# Substitutions in an antibody Fv designed against a bacterial TGS domain-containing protein

The target, a bacterial TGS domain-containing protein: MTAVSPATGEGLEEVRKNLFRLLNVVRVYSKAPGKKPDLAEPFTLRRGSTVMDMAQAVHKDFAQNLKYARIWRPDKFQGQMANREQALEDGDIIELHM

The starting Fv, with its heavy and light chains each numbered sequentially: VH: QVQLQESGPGLVQPSQSLSITCTVSGFSLSFANVHWVRQSPGKGLEWLGVIFSSSSAKYNAAFISRLSISKDNSKSQVFFKMNSLQTNDTAIYFCVRSLPWENFFDYWGQGTLVTVSA VL: DVLMTQTPLSLPVSLGDQASISCRSSQTLENDFGELNLEWYLQKPGQSPKLLIYKASNRYSGVPDRFSGSGSGTDFTLKISRVEAADLGVYYCFQSLHPPFTFGGGTKLEIK

A model of the two together, with the target as the first chain:
Amino acid sequence: MTAVSPATGEGLEEVRKNLFRLLNVVRVYSKAPGKKPDLAEPFTLRRGSTVMDMAQAVHKDFAQNLKYARIWRPDKFQGQMANREQALEDGDIIELHM
Amino acid sequence: QVQLQESGPGLVQPSQSLSITCTVSGFSLSFANVHWVRQSPGKGLEWLGVIFSSSSAKYNAAFISRLSISKDNSKSQVFFKMNSLQTNDTAIYFCVRSLPWENFFDYWGQGTLVTVSA
Amino acid sequence: DVLMTQTPLSLPVSLGDQASISCRSSQTLENDFGELNLEWYLQKPGQSPKLLIYKASNRYSGVPDRFSGSGSGTDFTLKISRVEAADLGVYYCFQSLHPPFTFGGGTKLEIK
């Protein structure tokens, strides 16, 4: 059971994480170079989806012209290069480069 | 408005453990990393470790054997515990925020002085 | 660990002077994308450090434009074009690329 604070909304994210895990999907956030990520508008992808799958979800131009991505994942990636086959996890932030 | 505030014991005897609670407001611990930094006359500012938005932690190797960092997202609290304090651990201890896509510390707590004295 | 060396340790100035503070790192702070992972913090007396500059040259929100940062690789400079009383305190450089992250020893900006 996950505790939720009504005053702050803390704990709601834990409930959401559990729900997306049960649905076998992940939320991946896009980030434009030099900009902060758009945390309000994640892309929902099937678990096991890759950087290329996200590129296709974002726009066909990225899917056609993708050179590389940068990835942020807590305790794992701090903006390192990710190739198109890199598997994505819930909460990943991806910066696509054409 | 983003705030972090440390609450600790003030005075600790040698060989005892230090526990500090960092209470945060104005942001969610699910979307931020919290670092611990201390400031002492002998060594200046030292980075001690981080607890990530994911709740995993990493530590400065010099402290890893005696330091643990945990949190409770629902209470908006981060917990710092360091064992086996000695007099050279006397310092001001800060909790500080970084956003997951940034590497800098944008908000600092006020700091809490911990004195280790027999 | 990356050693961060600041010079000078103490910088006496008169109000209105230009001030320049140097920071040198024992390893490059440039990542594979050309970003310089060097920050500057100011700690005023009795206060916590506050962010001034990130990625070597970007002013943080609310920081006056009399502060500027520059540098490359291992050699970084913070300049203050006209020192005001509010600028007095200890300046720290910080490297955010190579864990454990490390601070410089500080430069105290003080009145002559």

The structures and the effect of each substitution were predicted by computer rather than measured.

## Heavy F52R + heavy S56Y + light F33Y

In predicted binding, the heavy F52R + heavy S56Y + light F33Y candidate fell far short of the starting design, which remained the parent sequence. Heavy F52 had rested against target P74 and D75, heavy S56 had hydrogen-bonded to that aspartate, and light F33 had lain across target Y68, R70, Q80 and M81. The candidate could not be placed reliably on the target, and the loss could not be apportioned among its substitutions.

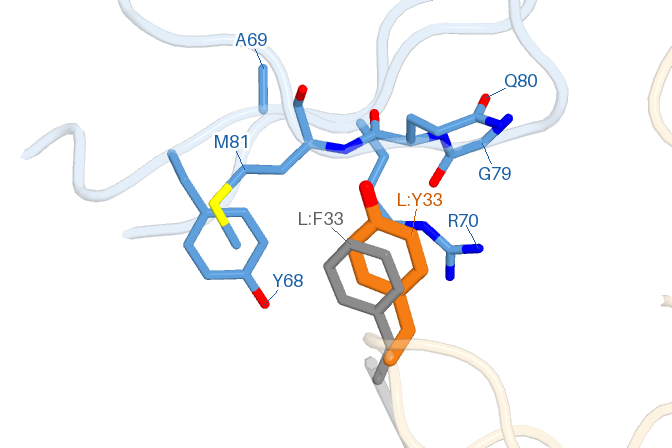
Light F33Y overlaid on the parent pose near target Y68, R70, Q80 and M81, with the old side chain gray, the new one orange and target residues blue. Only one of the repeated predictions is pictured each time, with dashes for its possible hydrogen bonds; some don't hold up in repeat predictions, and the text doesn't count them.

## Heavy F52K

Put simply, heavy F52K was predicted to make the Fv stick far less tightly. The CDR-H2 ring that had covered target P74 and D75 became a flexible, charged chain, and no dependable pose remained. A nearby aspartate was apparently not enough to make lysine a replacement for aromatic packing. This suggested that heavy F52R had also hurt the previous candidate.

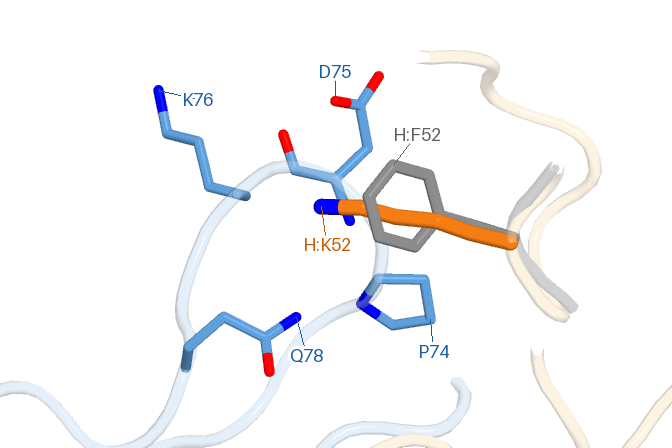
Heavy F52K overlaid on the parent pose beside target P74, D75 and K76.

## Heavy S30P + light N31Q

Here heavy S30P + light N31Q sharply lowered predicted binding. Heavy S30, in CDR-H1, had hydrogen-bonded to target E10 and leaned on target E13, while light N31, in CDR-L1, had only grazed target R70. Proline removes the hydroxyl and constrains the backbone, and glutamine pushes the amide farther out. Either might have disturbed its loop, but the modelled complex was too uncertain to tell.

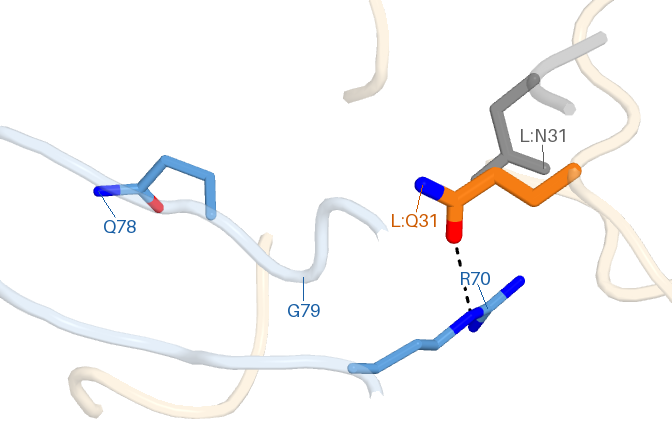
Light N31Q with target R70, Q78 and G79.

## Heavy S53Y + heavy S56N + light F33W

With heavy S53Y + heavy S56N + light F33W, predicted affinity was greatly diminished. Heavy S53 had sat at the edge of target P74, heavy S56 had bonded to target D75, and light F33 had covered the patch around target R70 and M81. The bulkier tyrosine and tryptophan may have crowded these surfaces, although there was no trustworthy pose in which to check.

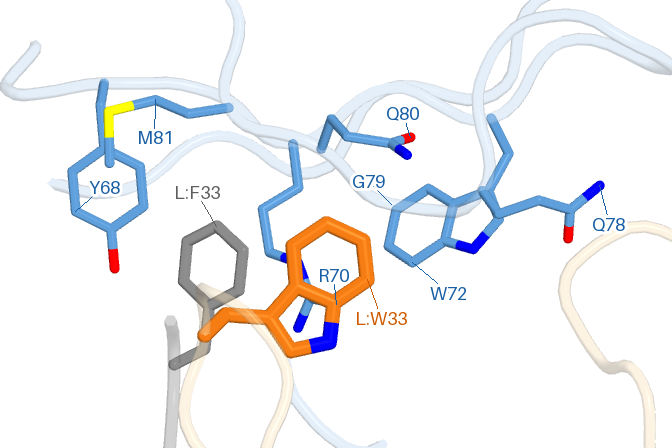
Light F33W overlaid on the parent pose among target Y68, R70, W72, Q80 and M81.

## Heavy F31P + heavy S54L

Heavy F31P + heavy S54L had essentially no effect on predicted binding and was not carried forward. The proline gave up the contact between heavy F31 and target E13, and heavy S30 lost its hydrogen bond to target E10. The leucine kept the serine's contact with target P74 and also reached target D75, which gained hydrogen bonds from the backbone of heavy S53, L54 and S56. Heavy F52 and K58 lost some packing. The gains and losses plausibly cancelled.

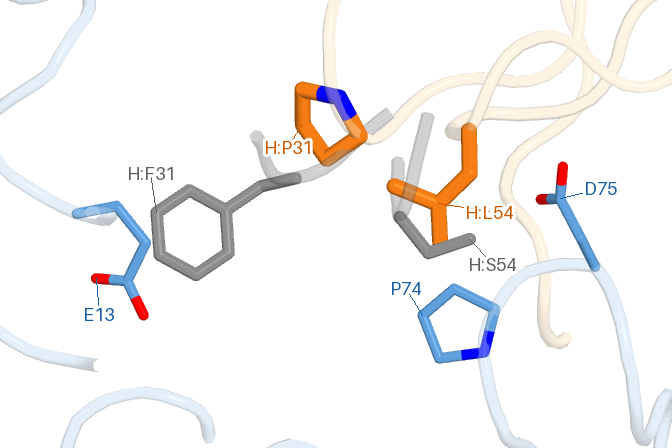
Heavy S54L and heavy F31P with target E13, P74 and D75.

## Heavy S30A

Heavy S30A was expected to leave binding about as it was, so the parent sequence stayed. Alanine still touched target E13 but could not make the serine's hydrogen bond to target E10. Framework residue heavy N73 also came away from that glutamate, and heavy F52 from target P74. The hydrogen bond therefore seemed to be worth little, as is common where water can replace a polar partner.

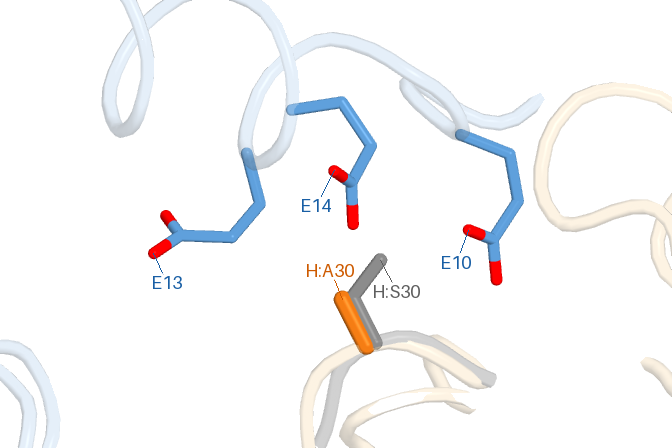
Heavy S30A beside target E10, E13 and E14.

## Heavy S30A + heavy S53A + light N31M

The heavy S30A + heavy S53A + light N31M candidate underperformed the parent sequence by a wide margin in computed binding. Since heavy S30A had been tolerated alone, suspicion fell on the other substitutions or on the combination. Yet heavy S53 had merely brushed target P74, as light N31 had target R70. With no reliable new pose, the contacts did not explain so large a loss.

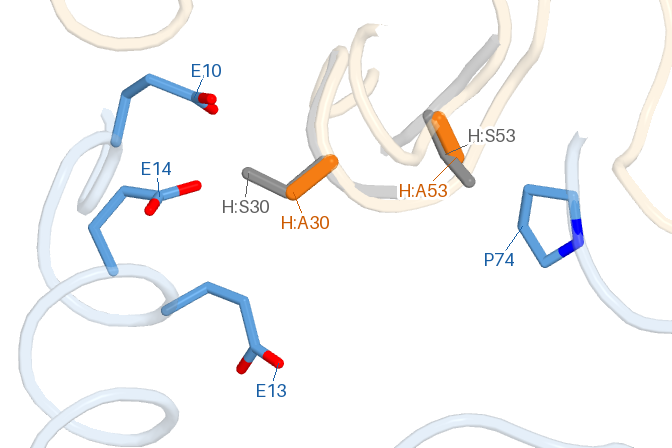
Heavy S30A and heavy S53A overlaid on the parent pose near target E10, E13 and P74.

## Light F33D + light E35D

Light F33D + light E35D made the Fv hold the target far less tightly in the prediction. In the parent sequence, light F33 had packed against target R70 and its neighbours while light E35 formed a salt bridge with the same arginine. The candidate added negative charge but removed the ring and shortened the existing acid, and it found no convincing pose. Charge alone seemed insufficient for this patch.

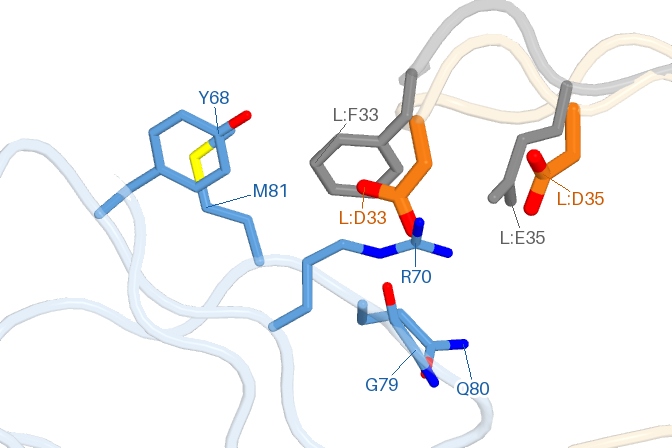
Light F33D and light E35D overlaid on the parent pose near target Y68, R70, Q80 and M81.

## Heavy L29Q

Here heavy L29Q raised predicted binding, and the candidate became the parent sequence. Leucine and glutamine alike only skimmed target E10, so direct contact did not account for the gain. This CDR-H1 position usually points into the antibody, and a polar side chain there may have altered how the loop sat.

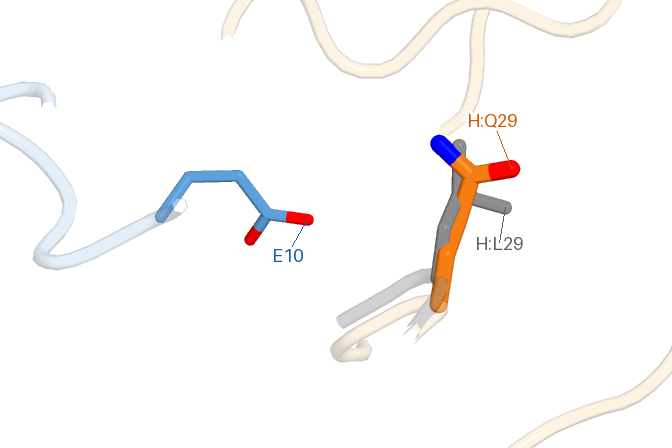
Heavy L29Q near target E10.

## Heavy F31M + heavy F52R + heavy W101F

For heavy F31M + heavy F52R + heavy W101F, modelled affinity dropped far below that of the new parent sequence. There, heavy F31 had touched target E13 and L39, heavy F52 had covered target P74 and D75, and heavy W101 in CDR-H3 had nestled among target K31, P37, L39, W72 and I93. No credible pose survived. A positive charge at heavy 52 had already fared poorly alone, so the cost of shrinking the tryptophan remained unknown.

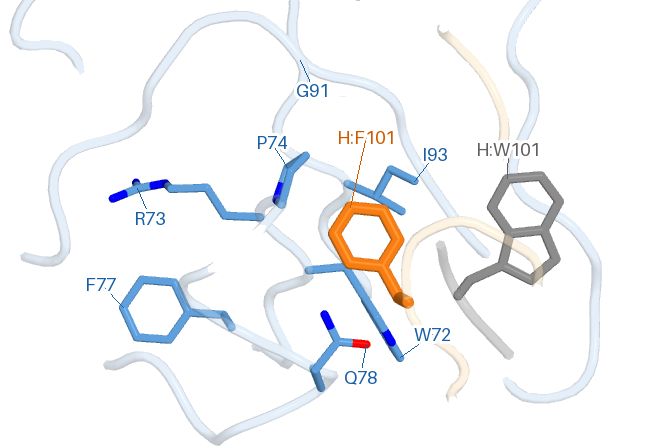
Heavy W101F overlaid on the parent pose near target W72, P74, F77 and I93.

## Light L36N + light N37L

Light L36N + light N37L improved predicted binding, and both substitutions joined heavy L29Q in the parent sequence. Neither CDR-L1 position made a consistent target contact before or after. Exchanging the hydrophobic and polar side chains may have helped the loop present light F33 and E35, but the contacts offered no direct explanation.

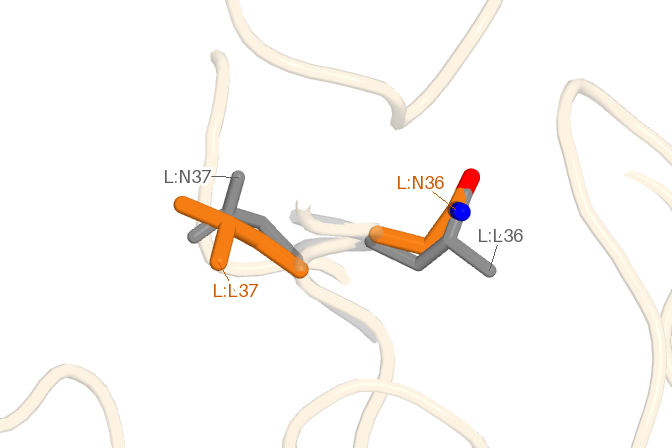
Light L36N and light N37L, with no target residue close enough to be drawn.

## Light E35L

Light E35L was expected to weaken binding severely. Leucine is roughly the size of glutamate but cannot form its salt bridge with target R70, and the Fv no longer had a well-defined placement. Because the substitution came alone, it was good evidence that the acid mattered here.

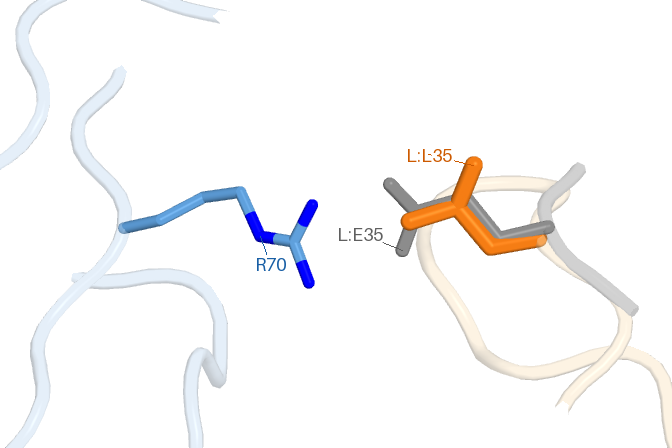
Light E35L overlaid on the parent pose beside target R70.

## Light F33E

The light F33E candidate's predicted binding lagged far behind that of the parent sequence. The glutamate stayed against target R70 and even formed a salt bridge with it, but the ring's contacts with target Y68, Q80 and M81 disappeared. An extra ion pair apparently could not repay the loss of that broad packing surface.

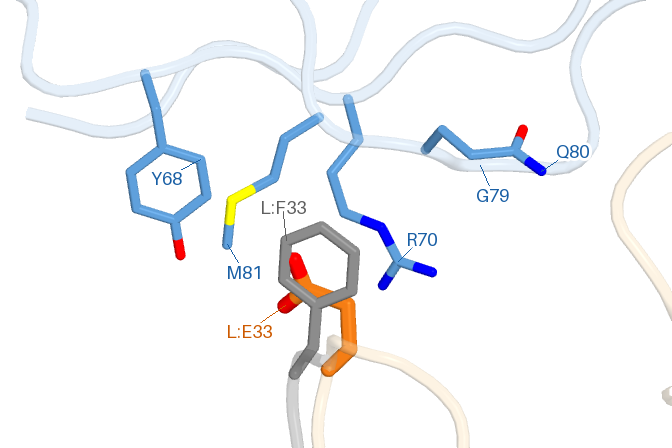
Light F33E with target Y68, R70, Q80 and M81.

## Heavy K58N + heavy W101Y

In short, heavy K58N + heavy W101Y greatly loosened the Fv's predicted grip. Asparagine removed the charge that had paired heavy K58 with target D75, while tyrosine offered a smaller, more polar ring to the largely hydrophobic site around target L39, W72 and I93. Either change could have been costly, and the candidate's pose was too doubtful to separate them.

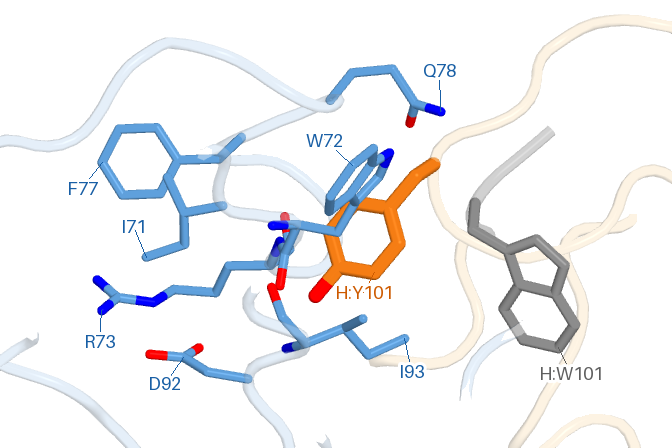
Heavy W101Y overlaid on the parent pose near target W72, F77 and I93.

## Heavy N33F + heavy S54R + heavy F104Y

Here heavy N33F + heavy S54R + heavy F104Y raised computed binding, and all three substitutions entered the parent sequence. Heavy N33 in CDR-H1 had made no lasting contact, whereas phenylalanine reached target P74 and K76, whose ring and aliphatic stem suit an aromatic partner. Heavy R54 kept the contact with target P74 and engaged target D90 through a salt bridge and a hydrogen bond to its backbone.

Against this, the arginine came close to the like charge of target R27, and heavy F52 left target P74. Heavy 104 had no regular target contact with either side chain. The new contacts at heavy 33 and 54 were the likeliest source of the gain, though neither substitution was tested alone.

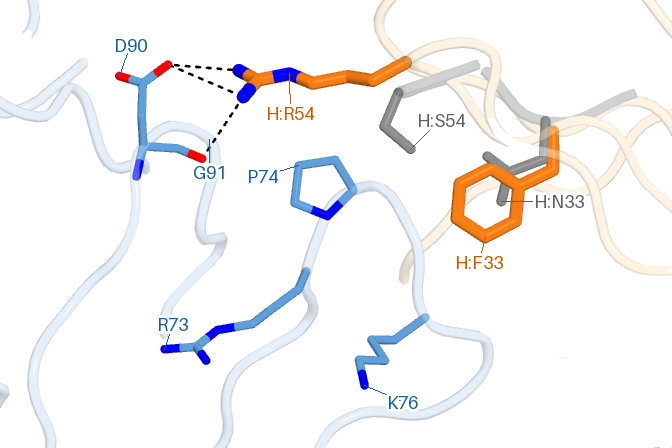
Heavy S54R and heavy N33F with target P74, K76 and D90.

## Heavy V50F + light P99E

With heavy V50F + light P99E, predicted affinity was much reduced. Heavy V50 in CDR-H2 and light P99 in CDR-L3 had both packed against target F77, and neither replacement kept a stable target contact. The pose shifted, separating heavy W47 from target F77, heavy F31 from target Y29 and heavy F33 from target K76. Renewed contacts of heavy S30 with target E10 and heavy F52 with target P74 did not compensate. Added bulk, added charge or both had probably spoiled the hydrophobic cradle for target F77.

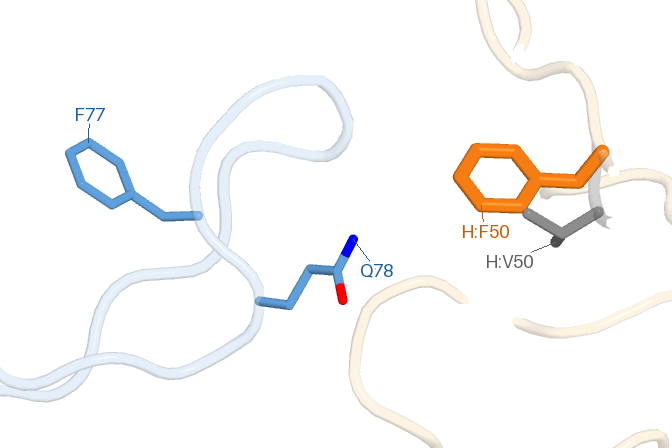
Heavy V50F beside target F77 and Q78.

## Heavy R54M + heavy N103Y + light E35D

Heavy R54M + heavy N103Y + light E35D weakened predicted binding and was set aside. Methionine packed against target K17 and P74 but lost the arginine's bonds to target D90. Heavy N103 had hardly reached target F77 and Q78, whereas tyrosine lay against that glutamine and hydrogen-bonded to target W72. Light D35 kept the salt bridge with target R70, and light F33 gained contact with target G79. Losing target D90 was the simplest explanation, but the other substitutions may have contributed.

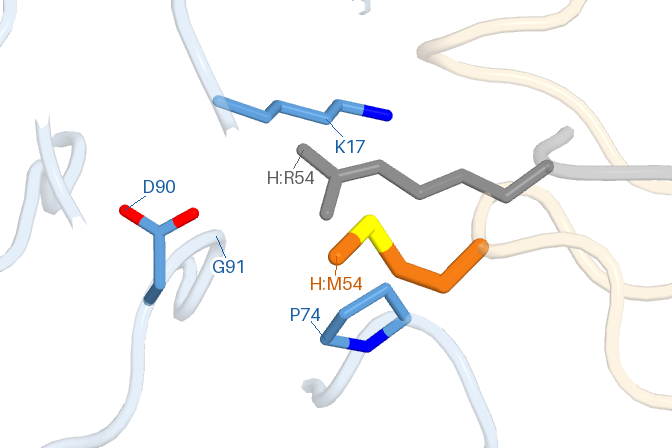
Heavy R54M with target K17, P74 and D90.

## Heavy F52N + light E35K

Heavy F52N + light E35K was expected to weaken binding drastically. Asparagine removed a ring that by then lay along target D75, K76 and F77, and lysine put a positive charge where light E35 had paired with target R70. No reliable complex emerged, in keeping with the earlier single substitutions at both positions.

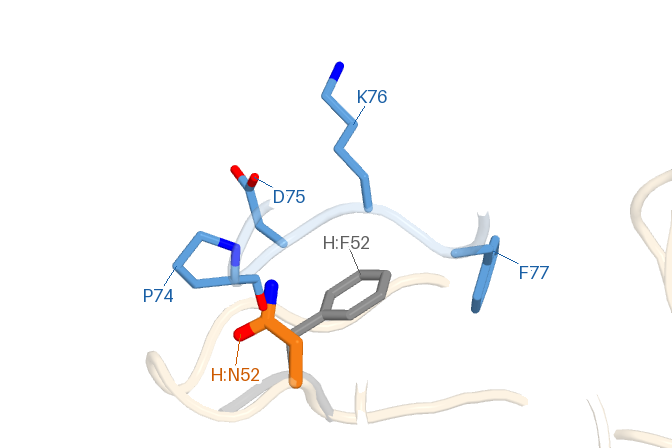
Heavy F52N overlaid on the parent pose near target P74, D75, K76 and F77.

## Heavy L29Q + N33F + S54R + F104Y with light L36N + N37L

The best design carried these six substitutions and was predicted to bind far better than the starting Fv, with a confidently modelled interface.

Its sequence: VH: QVQLQESGPGLVQPSQSLSITCTVSGFSQSFAFVHWVRQSPGKGLEWLGVIFSRSSAKYNAAFISRLSISKDNSKSQVFFKMNSLQTNDTAIYFCVRSLPWENYFDYWGQGTLVTVSA VL: DVLMTQTPLSLPVSLGDQASISCRSSQTLENDFGENLLEWYLQKPGQSPKLLIYKASNRYSGVPDRFSGSGSGTDFTLKISRVEAADLGVYYCFQSLHPPFTFGGGTKLEIK

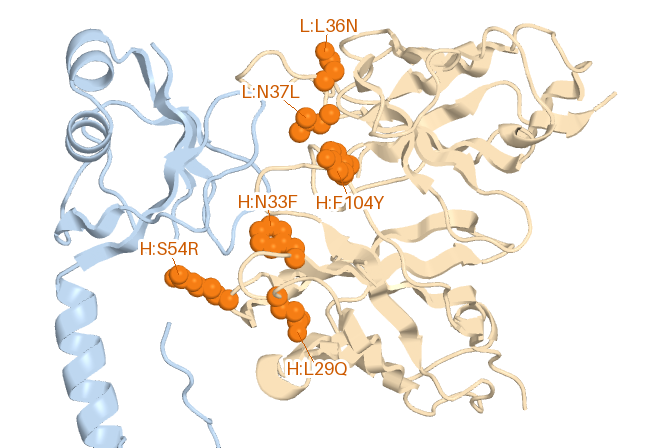
The whole final complex, with the target pale blue, the Fv pale orange and the side chains that differ from the start as orange spheres.

The predictions favored a hydrophobic, largely aromatic surface around the target loop from P74 to F77. Heavy F33 and F52 lay along that loop, and heavy W47, V50 and K58 joined light P99 and F101 around target F77. Nearby, heavy W101 occupied the site by target W72 and I93, heavy F31 met target Y29 and L39, and the backbone of light S96 and L97 hydrogen-bonded to target Q78.

They also favored charge pairs set beside that packing. Target R70 was best served by a phenylalanine at light 33 together with an acid at light 35, and target D90 probably by an arginine at heavy 54. Heavy Q29 and the light N36 and L37 pair helped with little or no target contact, so positions that support the loops deserved attention too.

The clearest things to avoid were a charged side chain in place of heavy F52 or light F33, and loss of the acid at light 35. Shrinking heavy W101 and putting bulk or charge around target F77 also looked unfavorable, although those predictions came only from combined substitutions.